# Editing a minibinder against the LeuA allosteric domain

The target is a 2-isopropylmalate synthase LeuA allosteric (dimerisation) domain-containing protein from the Terrabacteria group.

Target sequence: MTGLSELPDSPDSPSTPDTPDDPLQLARWTATSGSNVRSRGAVVIASGDHAWRASADGNGAIDALYRAVDEALAGVLAGHPRLLAYDIHALGEGTDTIGAVTVRIAPPDIGGERGSGEYSGEARGPNIIAASIEAYIAALNAMLAEAHWSGATEAAGNRRGVTVSAGAAREQRADLDEGEAPHDTTAWFER

Starting binder: SPLLDANFAAFGLRIEDFVIEEKIVSDDGKKLELKLRKGDRRIIVYFEDNKDTNSFRFRIENQ

The predicted pose of the binder on its target:
């Protein structure tokens, strides 16, 4: 009676596959920055046998990497998660600093159960940029672990085959055109 | 502080692009809270630099 309007881009109604989705893993990332130029980030994200990759420009290295993650996962998420909070706590001296990063997100602004809730992720390490992107992936995994997200990564992966260039799917390029322009740095904190 | 500016720069943010609506500094001078606005967008920034433990905290929070 009600299901199809809630789930046009979702894999299915409430009865989902018995097998849990494999968590997202950050297989590779790079970031480059320079004075007076936009930063660039690139990622390869895996889930089981599926992989997605994308690159993006941003106003800083973390901004660029988070946008690249969003673009790589566009087929999974059907939108851009909203960054609610970013917290870093670093201990240590100079090059020996260990950082702990916590990220809190809301799902993409989409309808239904998939559009609700808030999720957190944490990562630690001496490379704060690495910890920041790992915390974002962890927050996304917390979101995708919800029953109403079940099957999203498998569905996106089956459309793309075993290995593809992230962000290269023909439908995904149309979405990337939206993200082509420089982004306002406060867009992630919009409320 | 250089640490605060560096963390802002990682997100591509500059403090001078915002209006500072409130600034709260702890009694010991080690903690800072800024309420910042750019147009209709508001963020809260928390910053702590504790040289006794050689540590810091930086947090950005959407209002």
């Amino acid at each position: 009676m009600t299901g199809l309007s809630e789930l046009p881009d979702s894999p299915d109604s409430p009865s989902t596959p018995d097998t849990p989705d494999d968590p997202l893993q950050l297989a590779r990332w790079t970031a480059t920055s320079g004075s007076n130029v936009r930063s660039r980030g690139a990622v390869v994200i895996a889930s089981g046998d599926h992989a997605w990759r994308a690159s993006a420009d941003g106003n800083g290295a973390i901004d660029a990497l988070y946008r690249a993650v969003d673009e790589a996962l566009a087929g999974v998420l059907a939108g851009h998660p909203r960054l609610l909070a970013y917290d870093i706590h670093a201990l240590g001296e100079g090059t020996d600093t260990i950082g702990a990063v916590t990220v809190r997100i809301a799902p993409p602004d989409i309808g239904g159960e998939r559009g609700s809730g808030e999720y957190s992720g944490e990562a630690r390490g001496p490379n704060i940029i690495a910890a920041s992107i790992e915390a974002y992936i962890a927050a996304l995994n917390a979101m995708l672990a919800e029953a109403h997200w079940s099957g999203a990564t498998e569905a996106a992966g089956n459309r793309r085959g075993v290995t593809v260039s992230a962000g290269a799917a023909r439908e995904q390029r149309a979405d990337l055109d939206e993200g082509e322009a420089p982004h306002d740095t406060t867009a992630w904190f919009e409320r | 502080s250089p640490l605060l500016d560096a963390n802002f720069a990682a997100f591509g943010l500059r403090i001078e692009d915002f209006v500072i609506e409130e600034k709260i500094v702890s009694d010991d001078g080690k903690k800072l809270e800024l309420k910042l606005r750019k147009g209709d967008r508001r963020i809260i920034v928390y910053f702590e630099d504790n040289k006794d433990t050689n540590s810091f905290r930086f947090r950005i929070e959407n209002q």

All structures and binding effects described here are computed predictions, not measurements.

1. The first edit is N62->W, at the end of the binder's fourth strand. The asparagine rests against target L84 and F189, with hydrogen bonds to the backbone of each. This edit is predicted to strongly favor binding, and the variant becomes the incumbent, the design on which further edits are made. Tryptophan keeps the backbone bond to L84 and spreads across target L83, L84, A85, Y86 and W188. Its broad ring probably buries enough surface to outweigh a backbone bond and a salt bridge lost elsewhere.

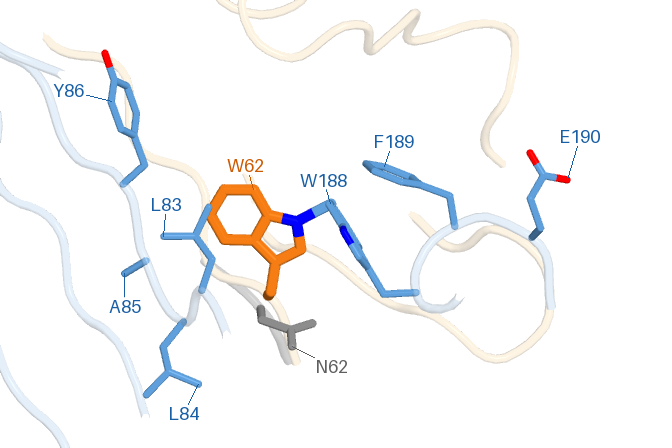
N62->W, with the old side chain in gray, the new one in orange, and target residues including L83, L84, Y86 and W188 in blue. Only one of the repeated predictions is pictured each time, with dashes for its possible hydrogen bonds; the text counts only contacts that most of the models share.

2. K38->A shortens a lysine on the binder's second strand that only grazes target R191. Under this edit, the predicted affinity does not move appreciably, and the incumbent stays. Alanine makes no lasting contact with the target, which suggests that the lysine contributes little.

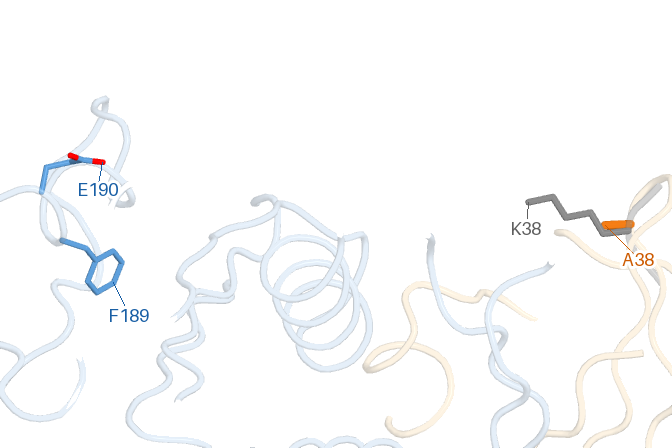
K38->A, shown with target F189 and E190.

3. K38->W replaces the same lysine, and its glancing contact with target R191, with a large aromatic ring. In the modelled complex, this variant binds about as favorably as the incumbent and is not kept. The tryptophan does lie against target T186 and F189, so an added contact need not bring an advantage.

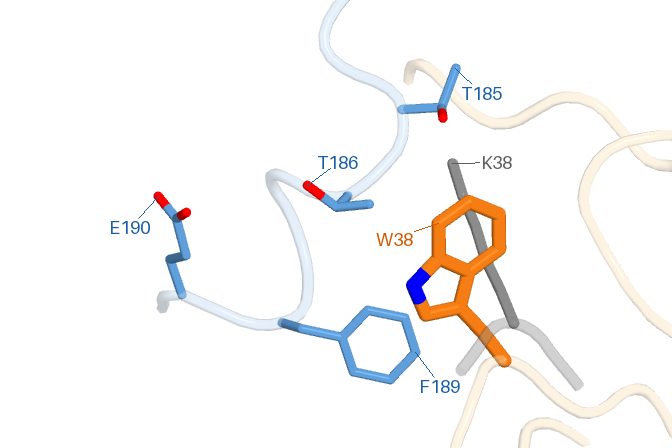
K38->W beside target T185, T186, F189 and E190.

4. W62->H puts a smaller, more polar ring where the binder's tryptophan covers target L83 through Y86 and W188. There is reason to expect that this makes binding much weaker, so W62 stays. Histidine holds the backbone bond to target L84 and touches F189, much as asparagine does. The broad coverage of the target strand is gone, and new contacts elsewhere apparently cannot replace it.

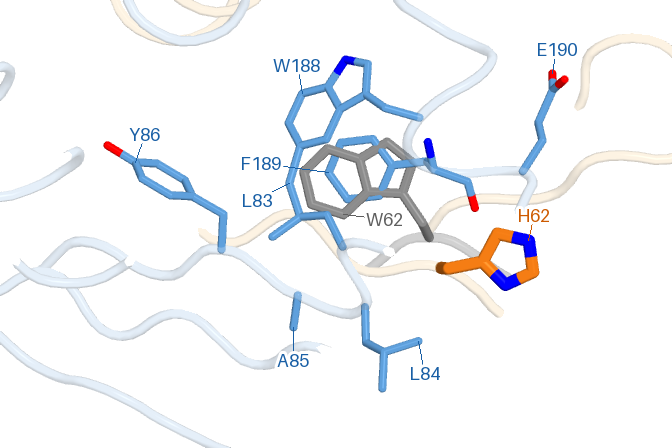
W62->H among target residues including L83, L84, Y86, W188 and F189.

5. This step combines A9->L and A10->S in the binder's first helix with R57->K and R59->G in its fourth strand. A9 brushes target N59 and G60, while A10 sits against target I62 and forms backbone hydrogen bonds with A61, I62 and D63. Both arginines make salt bridges with target D87, and R57 also leans on target H89. The computed verdict is weakened binding, and the edits are dropped. The helix contacts hardly change, but neither K57 nor G59 pairs with D87. Losing that charge pairing is a plausible cause, as is placing flexible glycine in a strand, though no edit is tested alone.

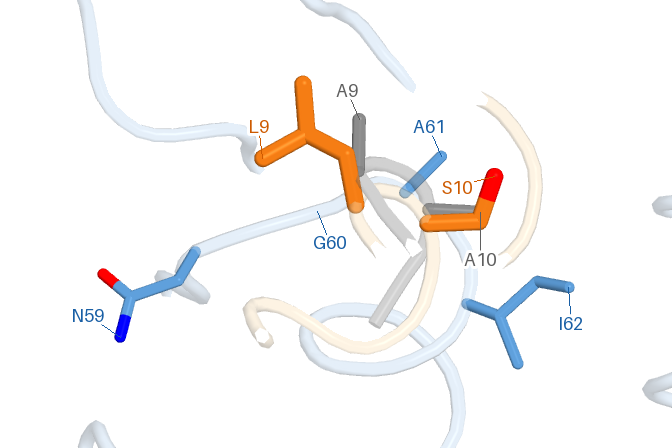
A10->S and A9->L beside target N59, G60, A61 and I62.

6. Next come R41->F on the binder's third strand and N54->H, F58->I and R59->V on its fourth. R41 touches target W188, N54 skims target A90 and E93, F58 lies on target Y86 and I88, and R59 pairs with target D87. If these edits are applied, binding is predicted to go down sharply, so the incumbent stands. F41 has no stable contact, and H54 gains a backbone bond to target G92. I58 keeps I88 but no longer reaches Y86, while V59 touches D87 without a salt bridge. These last two changes are the likeliest causes, but their effects cannot be separated.

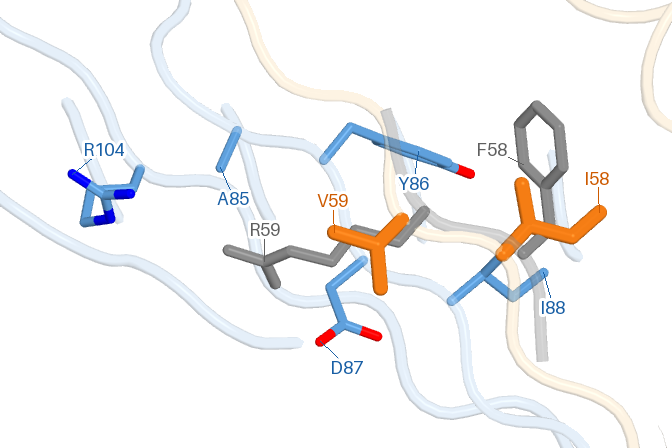
F58->I and R59->V with target Y86, D87, I88 and R104.

7. R41->S changes only the third-strand arginine that rests on target W188. The edit has a roughly neutral influence on predicted binding and is not carried forward. Serine makes no steady contact, and binder R57 slips off target H89. The arginine at 41 thus seems dispensable, and its removal is unlikely to explain step 6.

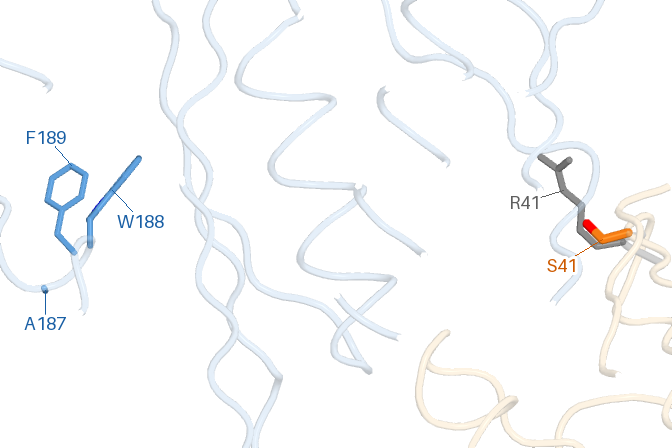
R41->S near target A187, W188 and F189.

8. A10->L enlarges the binder helix residue that touches target I62 and bonds to the backbone of A61 through D63. Under this edit, the predicted affinity moves upward, giving a new incumbent with both L10 and W62. Leucine preserves alanine's contacts and also reaches target I129. It probably fills hydrophobic space by the target's isoleucines that a methyl group leaves open.

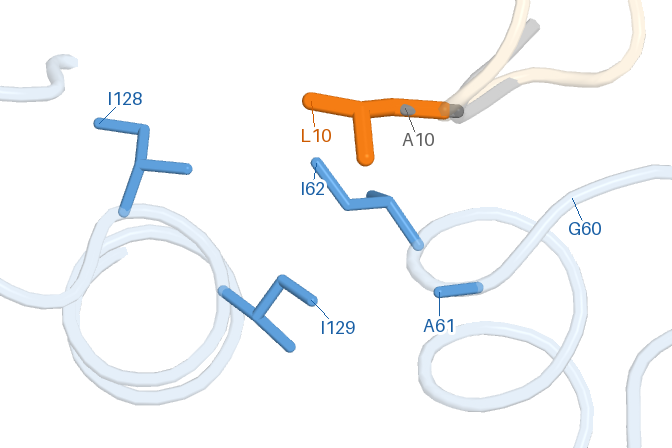
A10->L with target A61, I62, I128 and I129.

9. A9->Y and F11->T in the binder's helix arrive with F56->L and R59->Y in its fourth strand. A9 lightly touches target N59 through A61, F11 sits on target I62 and Y86, F56 rests on target I88, and R59 pairs with target D87. In the modelled complex, the variant binds far less favorably than the incumbent and is set aside. Y9 remains marginal, T11 loses I62, L56 loses I88, and Y59 cannot form the salt bridge. The binder also shifts, and its L10 gives up the backbone bond to target D63. Several losses probably add up.

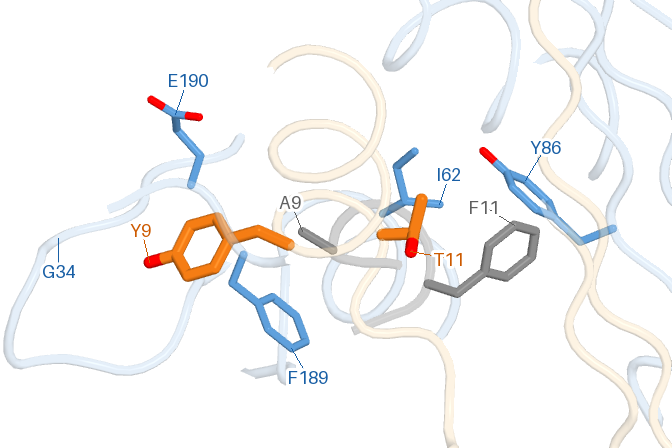
F11->T and A9->Y with target residues including I62 and Y86, the old binder laid onto the new pose.

10. D27->G alters a binder loop residue that has no persistent contact with the target. Binding is expected to be neither clearly stronger nor weaker, and the incumbent remains. Glycine is equally uninvolved, which likely explains the result, although binder F11 picks up a contact with target Y66.

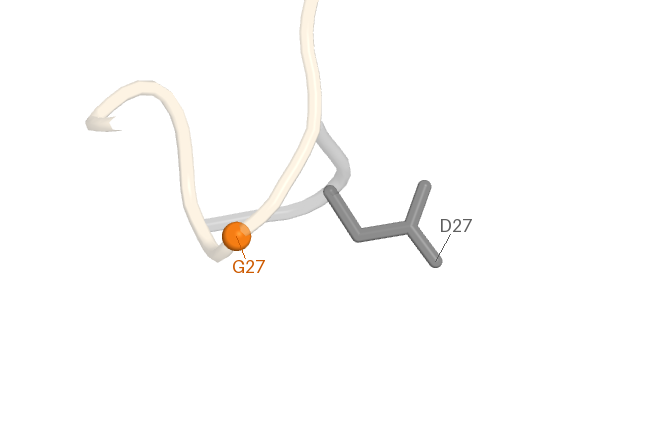
D27->G, with the old binder laid onto the new pose and no target residue close enough to draw.

11. R59->W replaces the binder arginine that lies against target D87 and forms a salt bridge with it, close to the target's positively charged R104. The prediction is greatly weakened binding, so R59 stays. Tryptophan still touches D87 but offers no opposite charge. Elsewhere, binder F56 loses target I88, while binder R57 gains a hydrogen bond to target H89. This single edit suggests that the salt bridge matters despite the nearby like charge, in line with steps 5, 6 and 9.

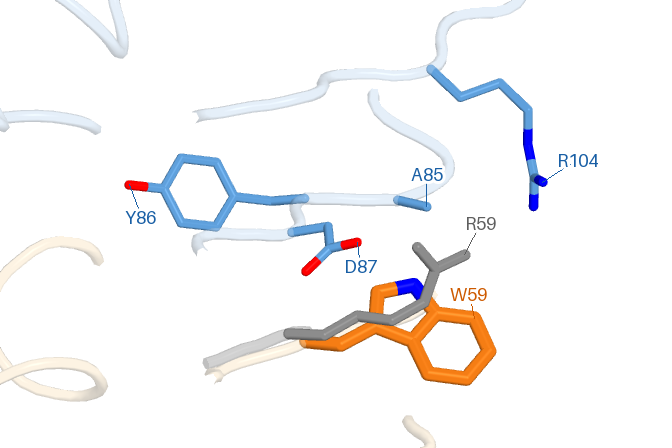
R59->W beside target A85, Y86, D87 and R104.

12. F56->L now appears alone, removing the fourth-strand ring that rests on target I88. With this edit applied, modelled binding goes down, and the incumbent is unchanged. Leucine retains the backbone hydrogen bond to target A90 but loses the side-chain packing. It may be too short to cover this part of the strand as an aromatic ring can.

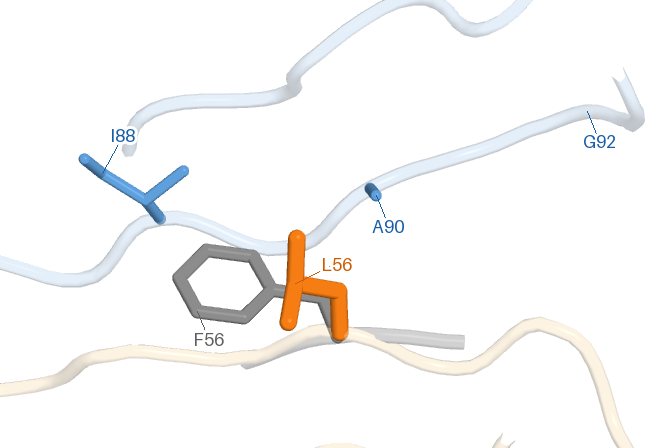
F56->L with target I88, A90 and G92.

13. This step makes R42->Y on the binder's third strand, R57->Y and F58->H on its fourth, and Q63->L at its end. R42 and Q63 just graze target W188, R57 pairs with target D87 and touches H89, and F58 covers target Y86 and I88. Together the edits are predicted to strongly disfavor binding, and none is kept. Y42 and L63 make no lasting contact, Y57 touches D87 and H89 without a salt bridge, and H58 keeps only its backbone bond to I88. Binder W62 also stops packing against target L84. A polar histidine may suit this hydrophobic patch poorly, though the other edits could share the blame.

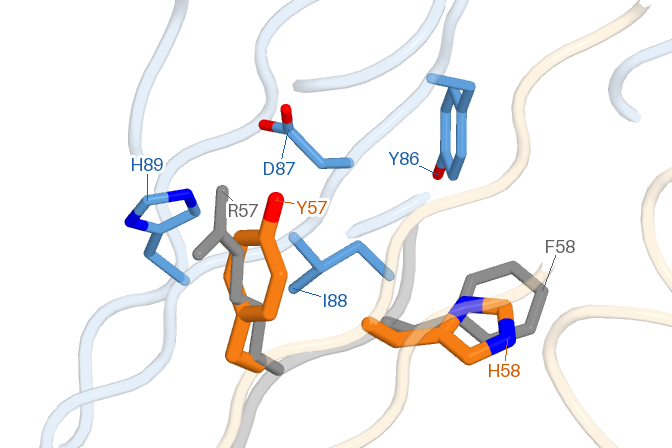
F58->H and R57->Y along target Y86, D87, I88 and H89.

14. E33->K reverses a charge on the binder's second strand, where the glutamate does not engage the target. The computed affinity barely moves, and the incumbent holds. Lysine finds no partner on the target either, so the charge here probably matters little.

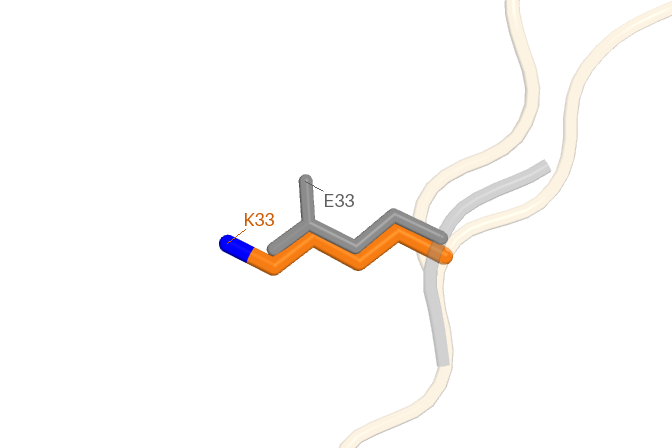
E33->K, with no target residue near enough to be drawn.

15. D27->G and E33->K, both off the interface, return alongside F56->Y and F58->M. Binder F56 rests on target I88, and F58 on target Y86 and I88. In the modelled complex, this variant binds more favorably and becomes the incumbent. The binder settles into a shifted position, with Y56 against target A90 and M58 spanning Y86 and I88, both keeping their backbone bonds. G27 and K33 still make no steady contact and are each neutral alone, so the gain probably comes from repacking at 56 and 58. Neither edit can be credited individually.

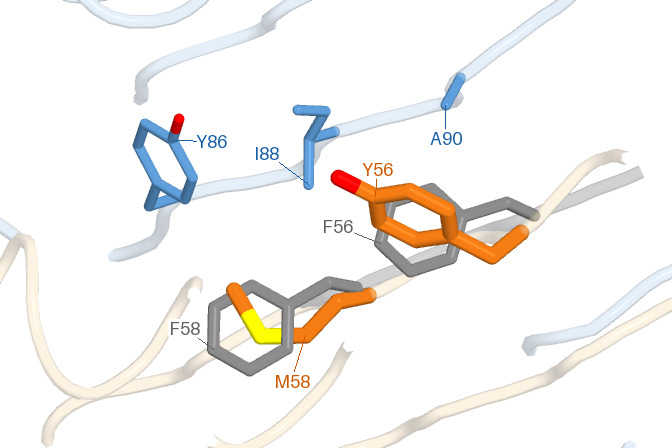
F58->M and F56->Y with target Y86, I88 and A90, the old binder laid onto the new pose.

The best design overall carries A10->L, D27->G, E33->K, F56->Y, F58->M and N62->W. It is predicted to bind far better than the start, with a confidently modelled interface.

Final binder: SPLLDANFALFGLRIEDFVIEEKIVSGDGKKLKLKLRKGDRRIIVYFEDNKDTNSYRMRIEWQ

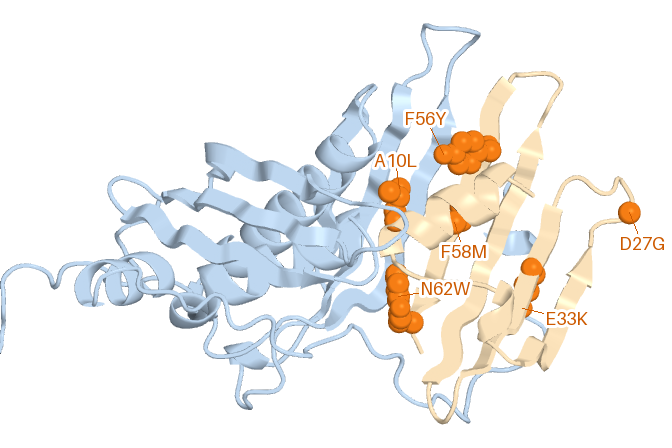
The whole final complex, with the target in pale blue, the binder in pale orange and side chains that differ from the start as orange spheres.

The predictions favor a binder that pairs a strand with the target's own, with backbone hydrogen bonds from binder positions 56, 58, 60 and 62 to target A90, I88, Y86 and L84. Along that strand, the clearest preferences are for tryptophan at 62, covering target L83 through Y86, and arginine at 59, pairing with target D87. Position 56 does best with an aromatic ring. Position 58 appears to need a hydrophobic side chain that reaches both Y86 and I88, such as methionine or phenylalanine, though that evidence comes from combined edits. In the binder's helix, leucine is favored at 10, against target I62 and I129, and F11 is probably worth keeping to bridge I62 and Y86.

The predictions argue against smaller polar residues at 62, removing the positive charge at 59, and leucine at 56, and more tentatively against isoleucine or histidine at 58. The single edits tried at binder positions 27, 33, 38 and 41 make little computed difference.